Client: I want to understand the surface this binder covers, and which changes to the binder suit it. The target is a DsrE/DsrF-like family protein from Knoellia sp. DB2414S, and the binder is a 68-residue minibinder.
Target sequence: MSTATTRAEDEVGVVIHLDEDTSGKFEAVLRNVGHLLDELDRSPVELVAHGPGVAVMLRSNPHAGTVQDLRDRGLSLVACGNTLARMDIAPQELAPGVSVASSGLGQLVRRQRQGWSYVRP
Starting binder sequence: MSEEEYLDAFDDTFERIYDEEVAAASSSLSSSSSSSSSSLSSGEWAAILRAAYERAEREMAELVRRSG

Predicted structure:
Amino acid sequence: MSTATTRAEDEVGVVIHLDEDTSGKFEAVLRNVGHLLDELDRSPVELVAHGPGVAVMLRSNPHAGTVQDLRDRGLSLVACGNTLARMDIAPQELAPGVSVASSGLGQLVRRQRQGWSYVRP
Amino acid sequence: MSEEEYLDAFDDTFERIYDEEVAAASSSLSSSSSSSSSSLSSGEWAAILRAAYERAEREMAELVRRSG
């Protein structure tokens, strides 16, 4: 019976670290995320943006439409709160559905301690 | 030390250590060379991240002990 605490093997997924905004990086990472969502049938995929990478999660970013398409396909989005504060980015500037962790690097460690695979494309 | 002060200090310490370790790993690889370099595997990045976090925990424990 019960299933209330089900979580031993299901919710382990892939956490993706994006901390650069160099030319072409956002496109490459978002393309890799799309491939992972296609290939990983039930594993969660979470993108954690830290440092310059947080720009991909702004409503104003040229890739915002692609980000929302990926979110609609199950991508979880996490921005580093300390980065947002250092860059003076208000929460209202974030795209829909972005969660904020106080530390993006800390979120990456937390997911690894939960057994997630870490990928830095 | 307040909880907010602790968390801010931890994050600063962790990011400093992380940046130091990444810079050290990157510079041993190459600076301008033809082999250009993206260099570290995801496993190596993960190990750096975990080691930096553990060191930050130790530095923070020492800081809290000295301030108590």
What does the covered surface look like?

Consultant: It has a greasy centre and a polar, largely basic rim. On the target, Leu105, Leu108 and Val109 lie on helices, with Tyr118 on a neighbouring strand. Around them sit Asn82, Arg86, Gln112, Arg113 and Arg120. The binder lays two helices over this. From helix 1, Phe14 and Tyr18 cover Leu105, Glu15 forms a salt bridge with Arg86, and Asp11 hydrogen-bonds to Asn82. From helix 2, Trp45, Ala46 and Leu49 meet Tyr118, Tyr53 covers Val109, Glu57 pairs with Arg113, and Ser42 hydrogen-bonds to the backbone of Arg120. Every structure and verdict here is computed; no affinity has been measured.

Client: Take S42D first. Ser42 is near the start of helix 2, and its side chain reaches the backbone of target Arg120. Is this mutant worse at binding than the starting design?

Consultant: Yes, much worse, according to the prediction. The serine's hydrogen bond has no dependable replacement, because the model can't place the Asp42 mutant on the target with confidence. Aspartate is larger than serine and charged, and this spot may not accommodate that. The starting design remains the best design so far.

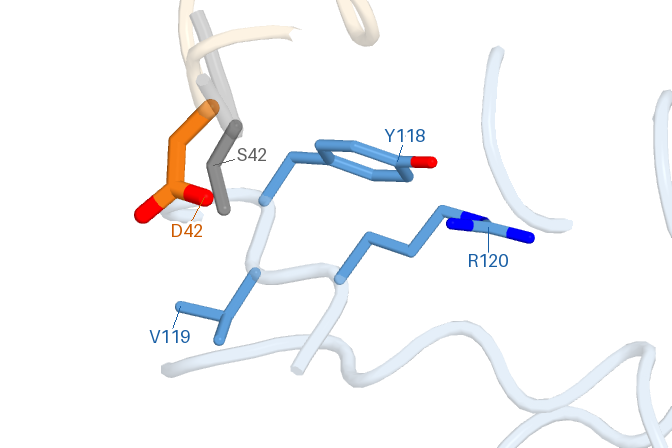
S42D laid onto the earlier design's pose, with the old side chain in gray, the new one in orange and target residues Tyr118, Val119 and Arg120 in blue. The close-ups each come from a single predicted structure, whose polar contacts are dashed; the discussion ignores those that don't recur across predictions.

Client: Next, three substitutions on helix 2 together: A46F, L49V and Y53W. Ala46 lies against target Tyr118, Leu49 touches Leu105, Leu108 and Tyr118, and Tyr53 covers Val109 and Arg113. How would you describe the impact on binding?

Consultant: Strongly negative, most likely. The predicted binding mode is lost, so there are no trustworthy new contacts to compare. The trio makes two side chains bigger and one smaller along a single packed face, which may upset its fit. Which substitution does the harm can't be told from this mutant, and none is kept.

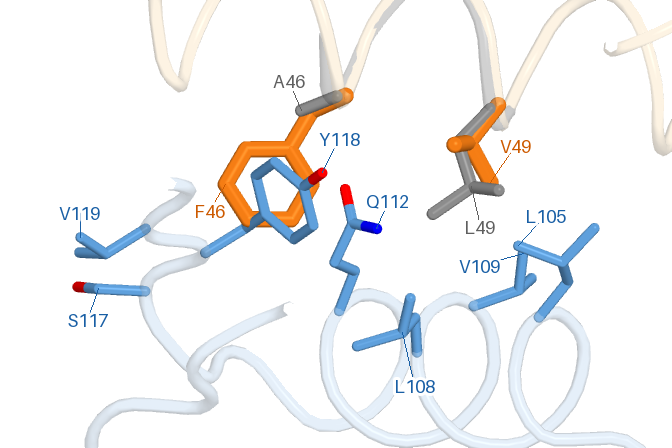
A46F and L49V laid onto the earlier design's pose, near target residues Leu105, Leu108, Val109, Tyr118 and others.

Client: What about E15N, L49V and R50Y? Glu15 holds target Arg86 from helix 1, Leu49 is in the greasy centre, and Arg50 only grazes target Gln112. Is the combination an upgrade?

Consultant: No, a downgrade, by prediction. Tyr50 does settle against Gln112, and the binder's Tyr18 gains contact with target His17. Against that, Asn15 no longer has the salt bridge to Arg86 and makes only faint contact with His50 and Leu105, while Val49 touches its neighbours weakly. Asparagine has no charge to offer an arginine, and valine is smaller than leucine, so both losses make chemical sense, though their shares can't be separated. The starting design still leads.

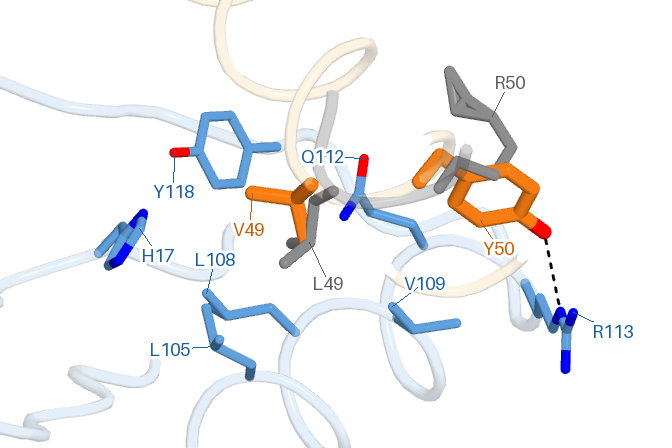
L49V and R50Y beside target residues His17, Leu105, Leu108, Gln112 and Tyr118.

Client: V22I is a single substitution towards the end of helix 1, where Val22 has no lasting contact with the target. What is its net effect on binding?

Consultant: A net gain, as modelled. Ile22 doesn't touch the target either, so any benefit must be indirect. Elsewhere, the binder's Ser42 now also rests against Tyr118, and Arg50 lies along Gln112. The contacts don't show how one extra methylene group on the helix would bring that about. Ile22 is carried forward in the best design so far.

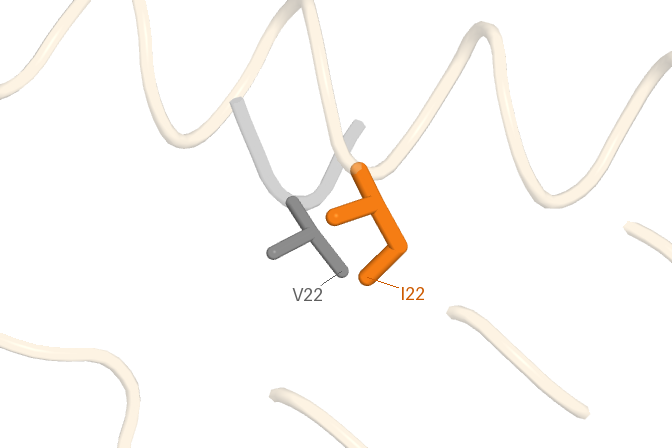
V22I on the binder's first helix, with no target residue close enough to be drawn.

Client: On that background, consider F14L. Phe14 is on helix 1, with its ring against target Leu105. Is the mutant worse at binding than the best design so far?

Consultant: Yes, worse, the model suggests. Leu14 still reaches Leu105, and some contacts even appear: Asp11 against Asn82, Glu15 hydrogen-bonded to His50, and Tyr53 against Gly106. Those gains evidently don't compensate. A plausible reason is that leucine is smaller than phenylalanine and lacks its aromatic ring, so it covers less of the greasy surface. Phe14 stays.

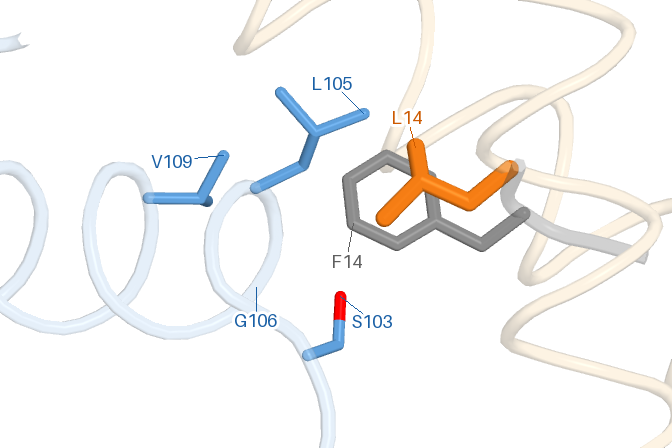
F14L beside target residues Ser103, Leu105, Gly106 and Val109.

Client: Now E15L, Y18F and A46G together. Glu15 pairs with target Arg86, Tyr18 covers Leu105, and Ala46 sits against Tyr118. How would you describe the impact?

Consultant: Negative, most likely, and by a wide margin. No reliable placement on the target survives. Leucine can't form a salt bridge with Arg86, so that loss is a reasonable suspect. Y18F removes only a hydroxyl and A46G only a methyl, but neither is tested alone here, so neither can be cleared. The best design so far is unchanged.

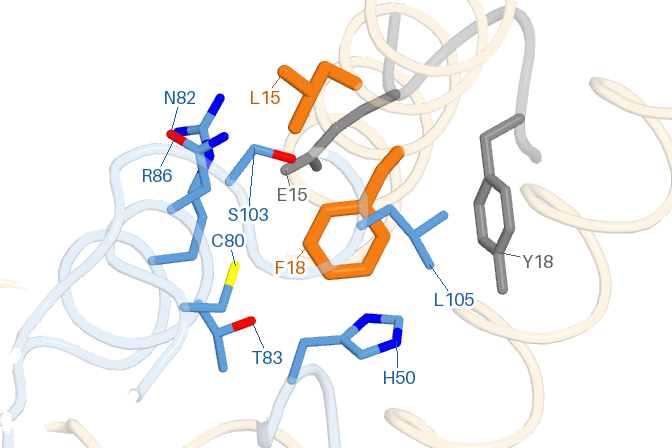
E15L and Y18F near target residues His50, Asn82, Arg86, Ser103 and Leu105.

Client: S42D again, this time with Ile22 present. Ser42 now touches target Tyr118 as well as bonding to the backbone of Arg120. Is it an upgrade in this setting?

Consultant: No, a marked downgrade in the prediction. As on the starting design, the mutant has no confident position on the target, so the improved background doesn't rescue Asp42. The larger, charged side chain again seems unsuited to the place serine fills. Ser42 stays.

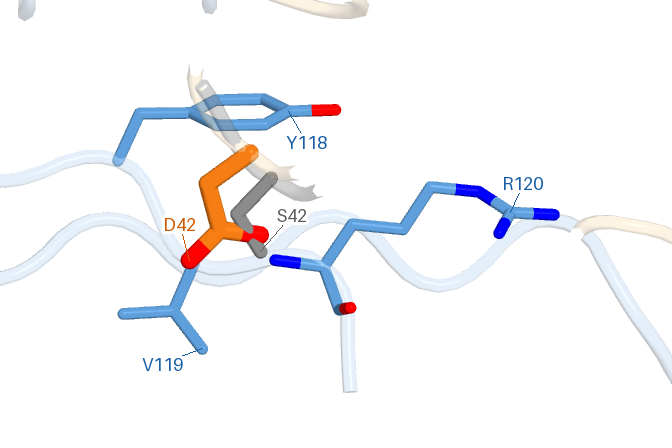
S42D laid onto the pose of the design carrying Ile22, near target residues Tyr118, Val119 and Arg120.

Client: D11N is next. Asp11, on helix 1, currently makes only light contact with target Asn82, Ser102 and Ser103. What is the net effect of the substitution?

Consultant: No net effect is expected. Asn11 makes the same light contacts with the same three residues. The two side chains are close in size and both polar, and the negative charge appears to matter little here. With no gain to bank, Asp11 is retained.

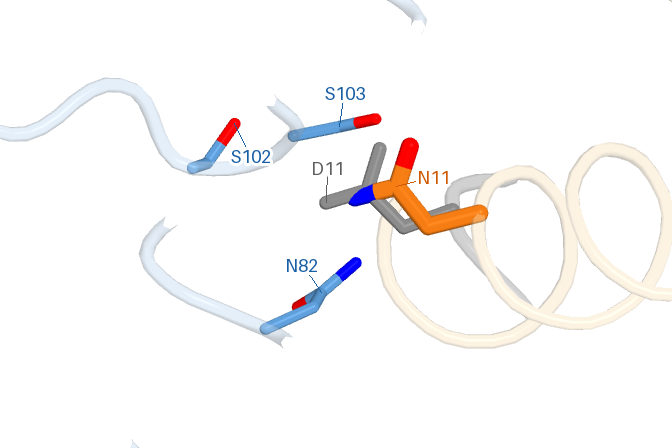
D11N beside target residues Asn82, Ser102 and Ser103.

Client: R50E reverses a charge on helix 2. Arg50 lies along target Gln112 and hydrogen-bonds to it. Is this mutant worse than the best design so far?

Consultant: Yes, worse, by prediction. Glu50 forms a salt bridge with target Arg113, but the binder's Glu57 loses the one it had with that same arginine. The contact with Gln112 goes too. The likely reading is that one salt bridge has merely replaced another, at the cost of the Gln112 contact. Arg50 is kept.

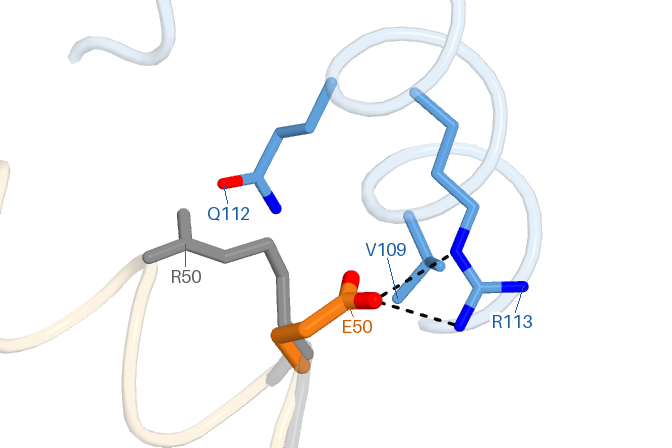
R50E beside target residues Val109, Gln112 and Arg113.

Client: S42R puts a long, positively charged side chain where Ser42 meets Tyr118 and the backbone of Arg120. How would you describe the impact?

Consultant: Negative, most likely, and severe. The model finds no convincing way to dock the mutant. Arginine carries the opposite charge to aspartate, yet both fail here, which points to size more than to the sign of the charge. The serine remains.

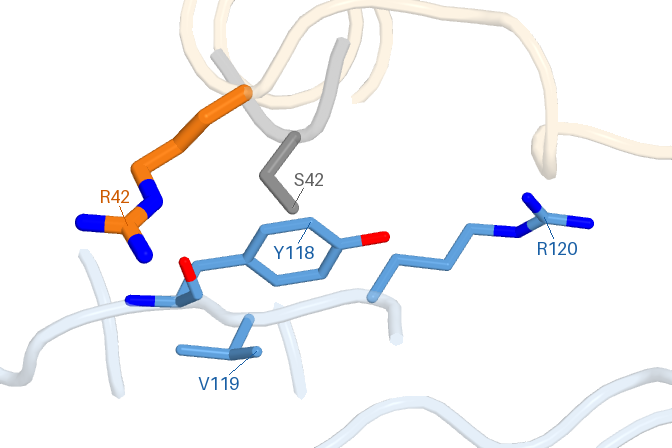
S42R laid onto the earlier design's pose, near target residues Tyr118, Val119 and Arg120.

Client: D11A, F14L and L49M come together. Asp11 makes light polar contacts, Phe14 covers target Leu105, and Leu49 touches Leu105, Leu108 and Tyr118. Is the set an upgrade?

Consultant: No, a steep downgrade in the computed ranking. The interface can't be predicted with confidence any more. F14L is already unfavourable alone, so it probably contributes, but the drop is larger this time and the shares of D11A and L49M are unknown. None of the three is adopted.

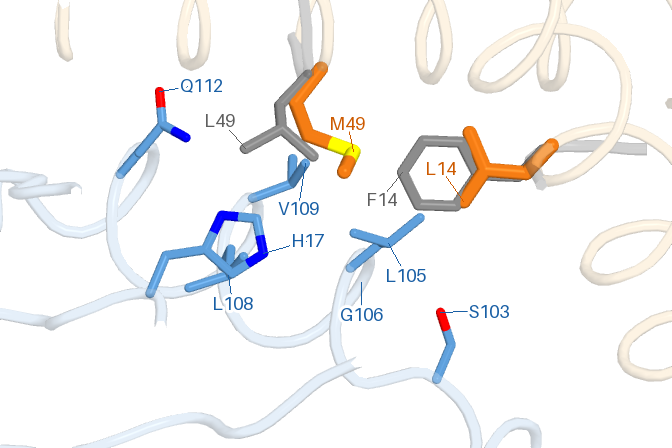
F14L and L49M laid onto the earlier design's pose, near target residues Leu105, Gly106, Leu108 and Val109.

Client: Another trio: D11H, F14I and E54Q. The first two positions are on helix 1; Glu54 is on helix 2 and only brushes target Arg113. What is the net effect on binding?

Consultant: A large net loss, as predicted, with no dependable pose left. Isoleucine, like leucine, lacks the aromatic ring of Phe14, so weaker cover over Leu105 is a fair guess. The parts played by His11 and Gln54 can't be separated from it. The best design so far stands.

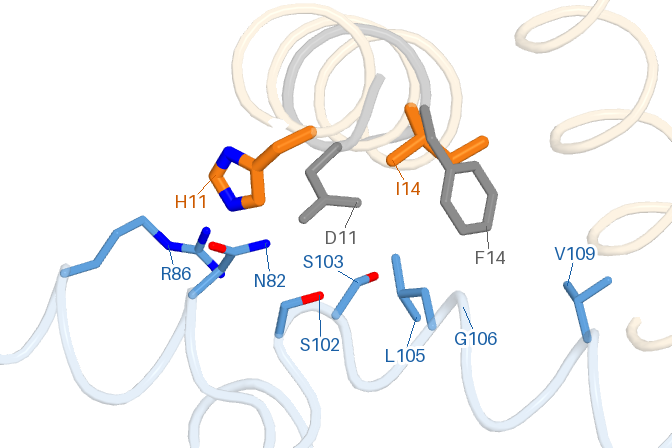
D11H and F14I laid onto the earlier design's pose, near target residues Asn82, Ser102, Leu105 and Val109.

Client: Then Y18V, S42Q and E57V. Tyr18 covers target Leu105, Ser42 meets Tyr118 and the Arg120 backbone, and Glu57 pairs with Arg113. Is this mutant worse at binding?

Consultant: Yes, far worse in the model's estimate, and the binding mode dissolves. Valine at 57 can't pair with an arginine, valine at 18 is smaller than tyrosine, and glutamine at 42 is bulkier than serine. Any of these could hurt, and the combination doesn't say which does. All three original residues stay.

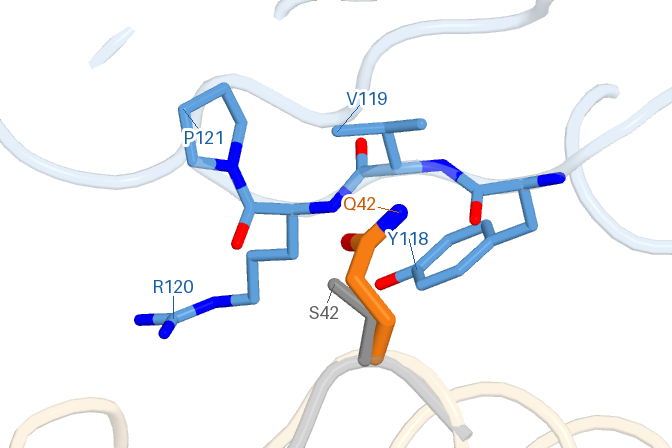
S42Q laid onto the earlier design's pose, near target residues Tyr118, Val119, Arg120 and Pro121.

Client: Consider L7E, S37K and W45M. Leu7 on helix 1 and Ser37 in the loop between the helices have no steady target contact, while Trp45 lies over Tyr118 and Arg120. How would you describe the impact?

Consultant: Positive, most likely. Glu7 hydrogen-bonds to target Ser102. Lys37 forms a salt bridge with Asp19, and its backbone hydrogen-bonds to Arg120. Met45 still covers Tyr118 and Arg120. Two idle positions thus gain polar partners, which plausibly helps, though the credit can't be divided among the three. All three join Ile22 in the best design so far.

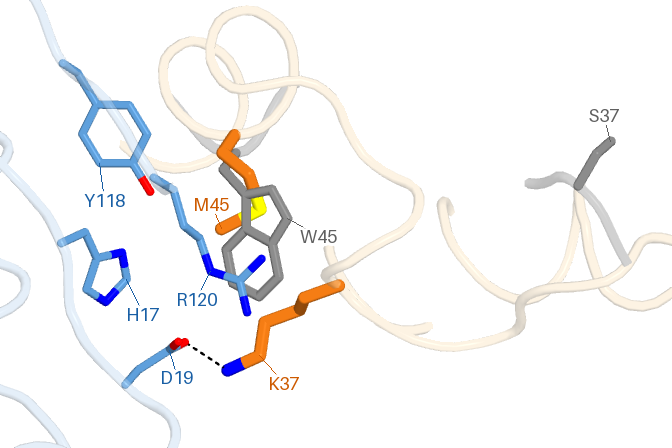
S37K and W45M beside target residues His17, Asp19, Tyr118 and Arg120.

Client: Now D11N, K37E and M45W. Asp11 hydrogen-bonds to target Asn82 in this design, Lys37 pairs with Asp19, and M45W restores the original tryptophan. Is it an upgrade?

Consultant: No, a downgrade, by prediction. Asn11 keeps only light contacts, and Glu37 has no steady contact at all, as expected when a negative side chain faces the negative Asp19. Trp45 covers the same two residues as Met45, so the contacts give no reason to prefer either. The lost salt bridge is the clearest suspect, not a proven one. Lys37 and Met45 stay, as does Asp11.

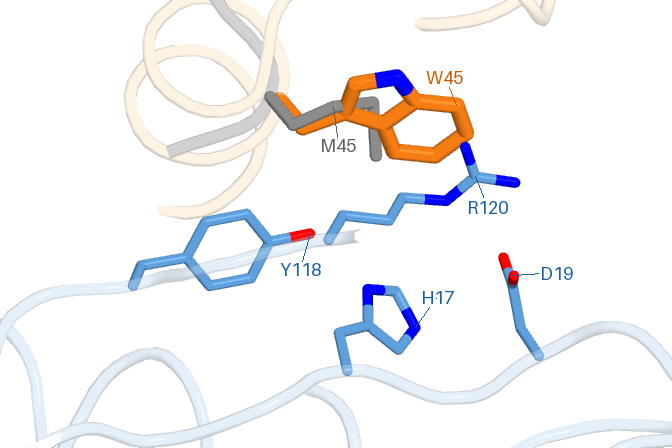
M45W beside target residues His17, Asp19, Tyr118 and Arg120.

Client: And A46L, alone? Ala46 sits on helix 2, close against target Tyr118. What is the net effect?

Consultant: A heavy net loss in predicted binding. Leu46 actually touches more, reaching Gln112 as well as Tyr118, and Glu15 gains contacts with His50 and Leu105. But Glu7 loses Ser102, Asp11 loses Asn82, and Arg50 leaves Gln112. The bulkier side chain probably shifts the fit, trading several contacts for one. Ala46 is kept.

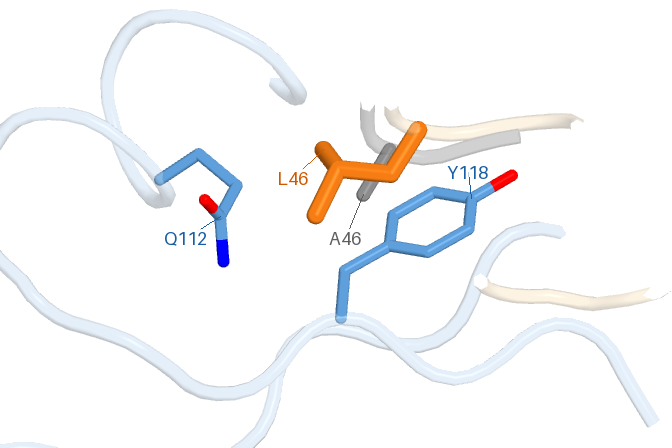
A46L beside target residues Gln112 and Tyr118.

Client: So which design finishes on top?

Consultant: The one carrying L7E, V22I, S37K and W45M, which is predicted to be far better than the start.
Final binder sequence: MSEEEYEDAFDDTFERIYDEEIAAASSSLSSSSSSSKSSLSSGEMAAILRAAYERAEREMAELVRRSG

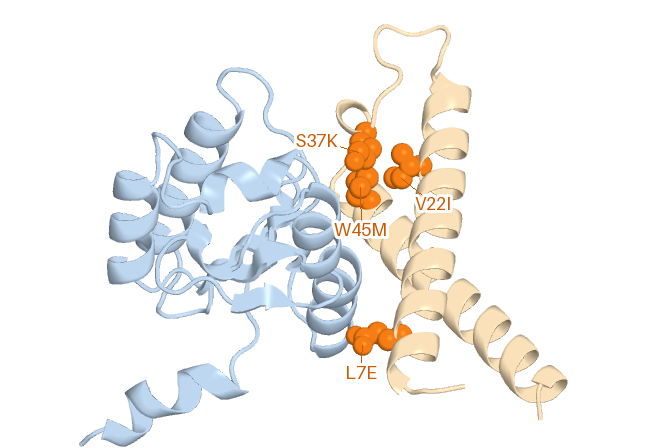
The whole final complex, with the target in pale blue, the binder in pale orange and the side chains that differ from the start as orange spheres.

Client: What does this target want from a binder?

Consultant: The predictions favor an aromatic residue at 14 over Leu105, since leucine alone is worse there. Tyr18, Leu49 and Tyr53 complete the greasy contact; their replacements all fail, but only in combinations. Where helix 2 runs close to the target, small residues look best. Ser42 tolerates neither Asp nor Arg, and Ala46 doesn't tolerate Leu.

Around the rim, charge should be matched: acids at 15 and 57 for Arg86 and Arg113, and a lysine at 37 for Asp19. The support for these comes from grouped substitutions, so it is suggestive. Arg50 is better left alone than turned into a second acid competing for Arg113. Position 11 needs a polar side chain at most; Asn does as well as Asp in the one direct comparison. Glu7 and Met45 arrive with Lys37, so their separate worth is open, and Ile22 helps without touching the target. Above all, avoid bulk at 42 and 46, and avoid giving up the ring at 14.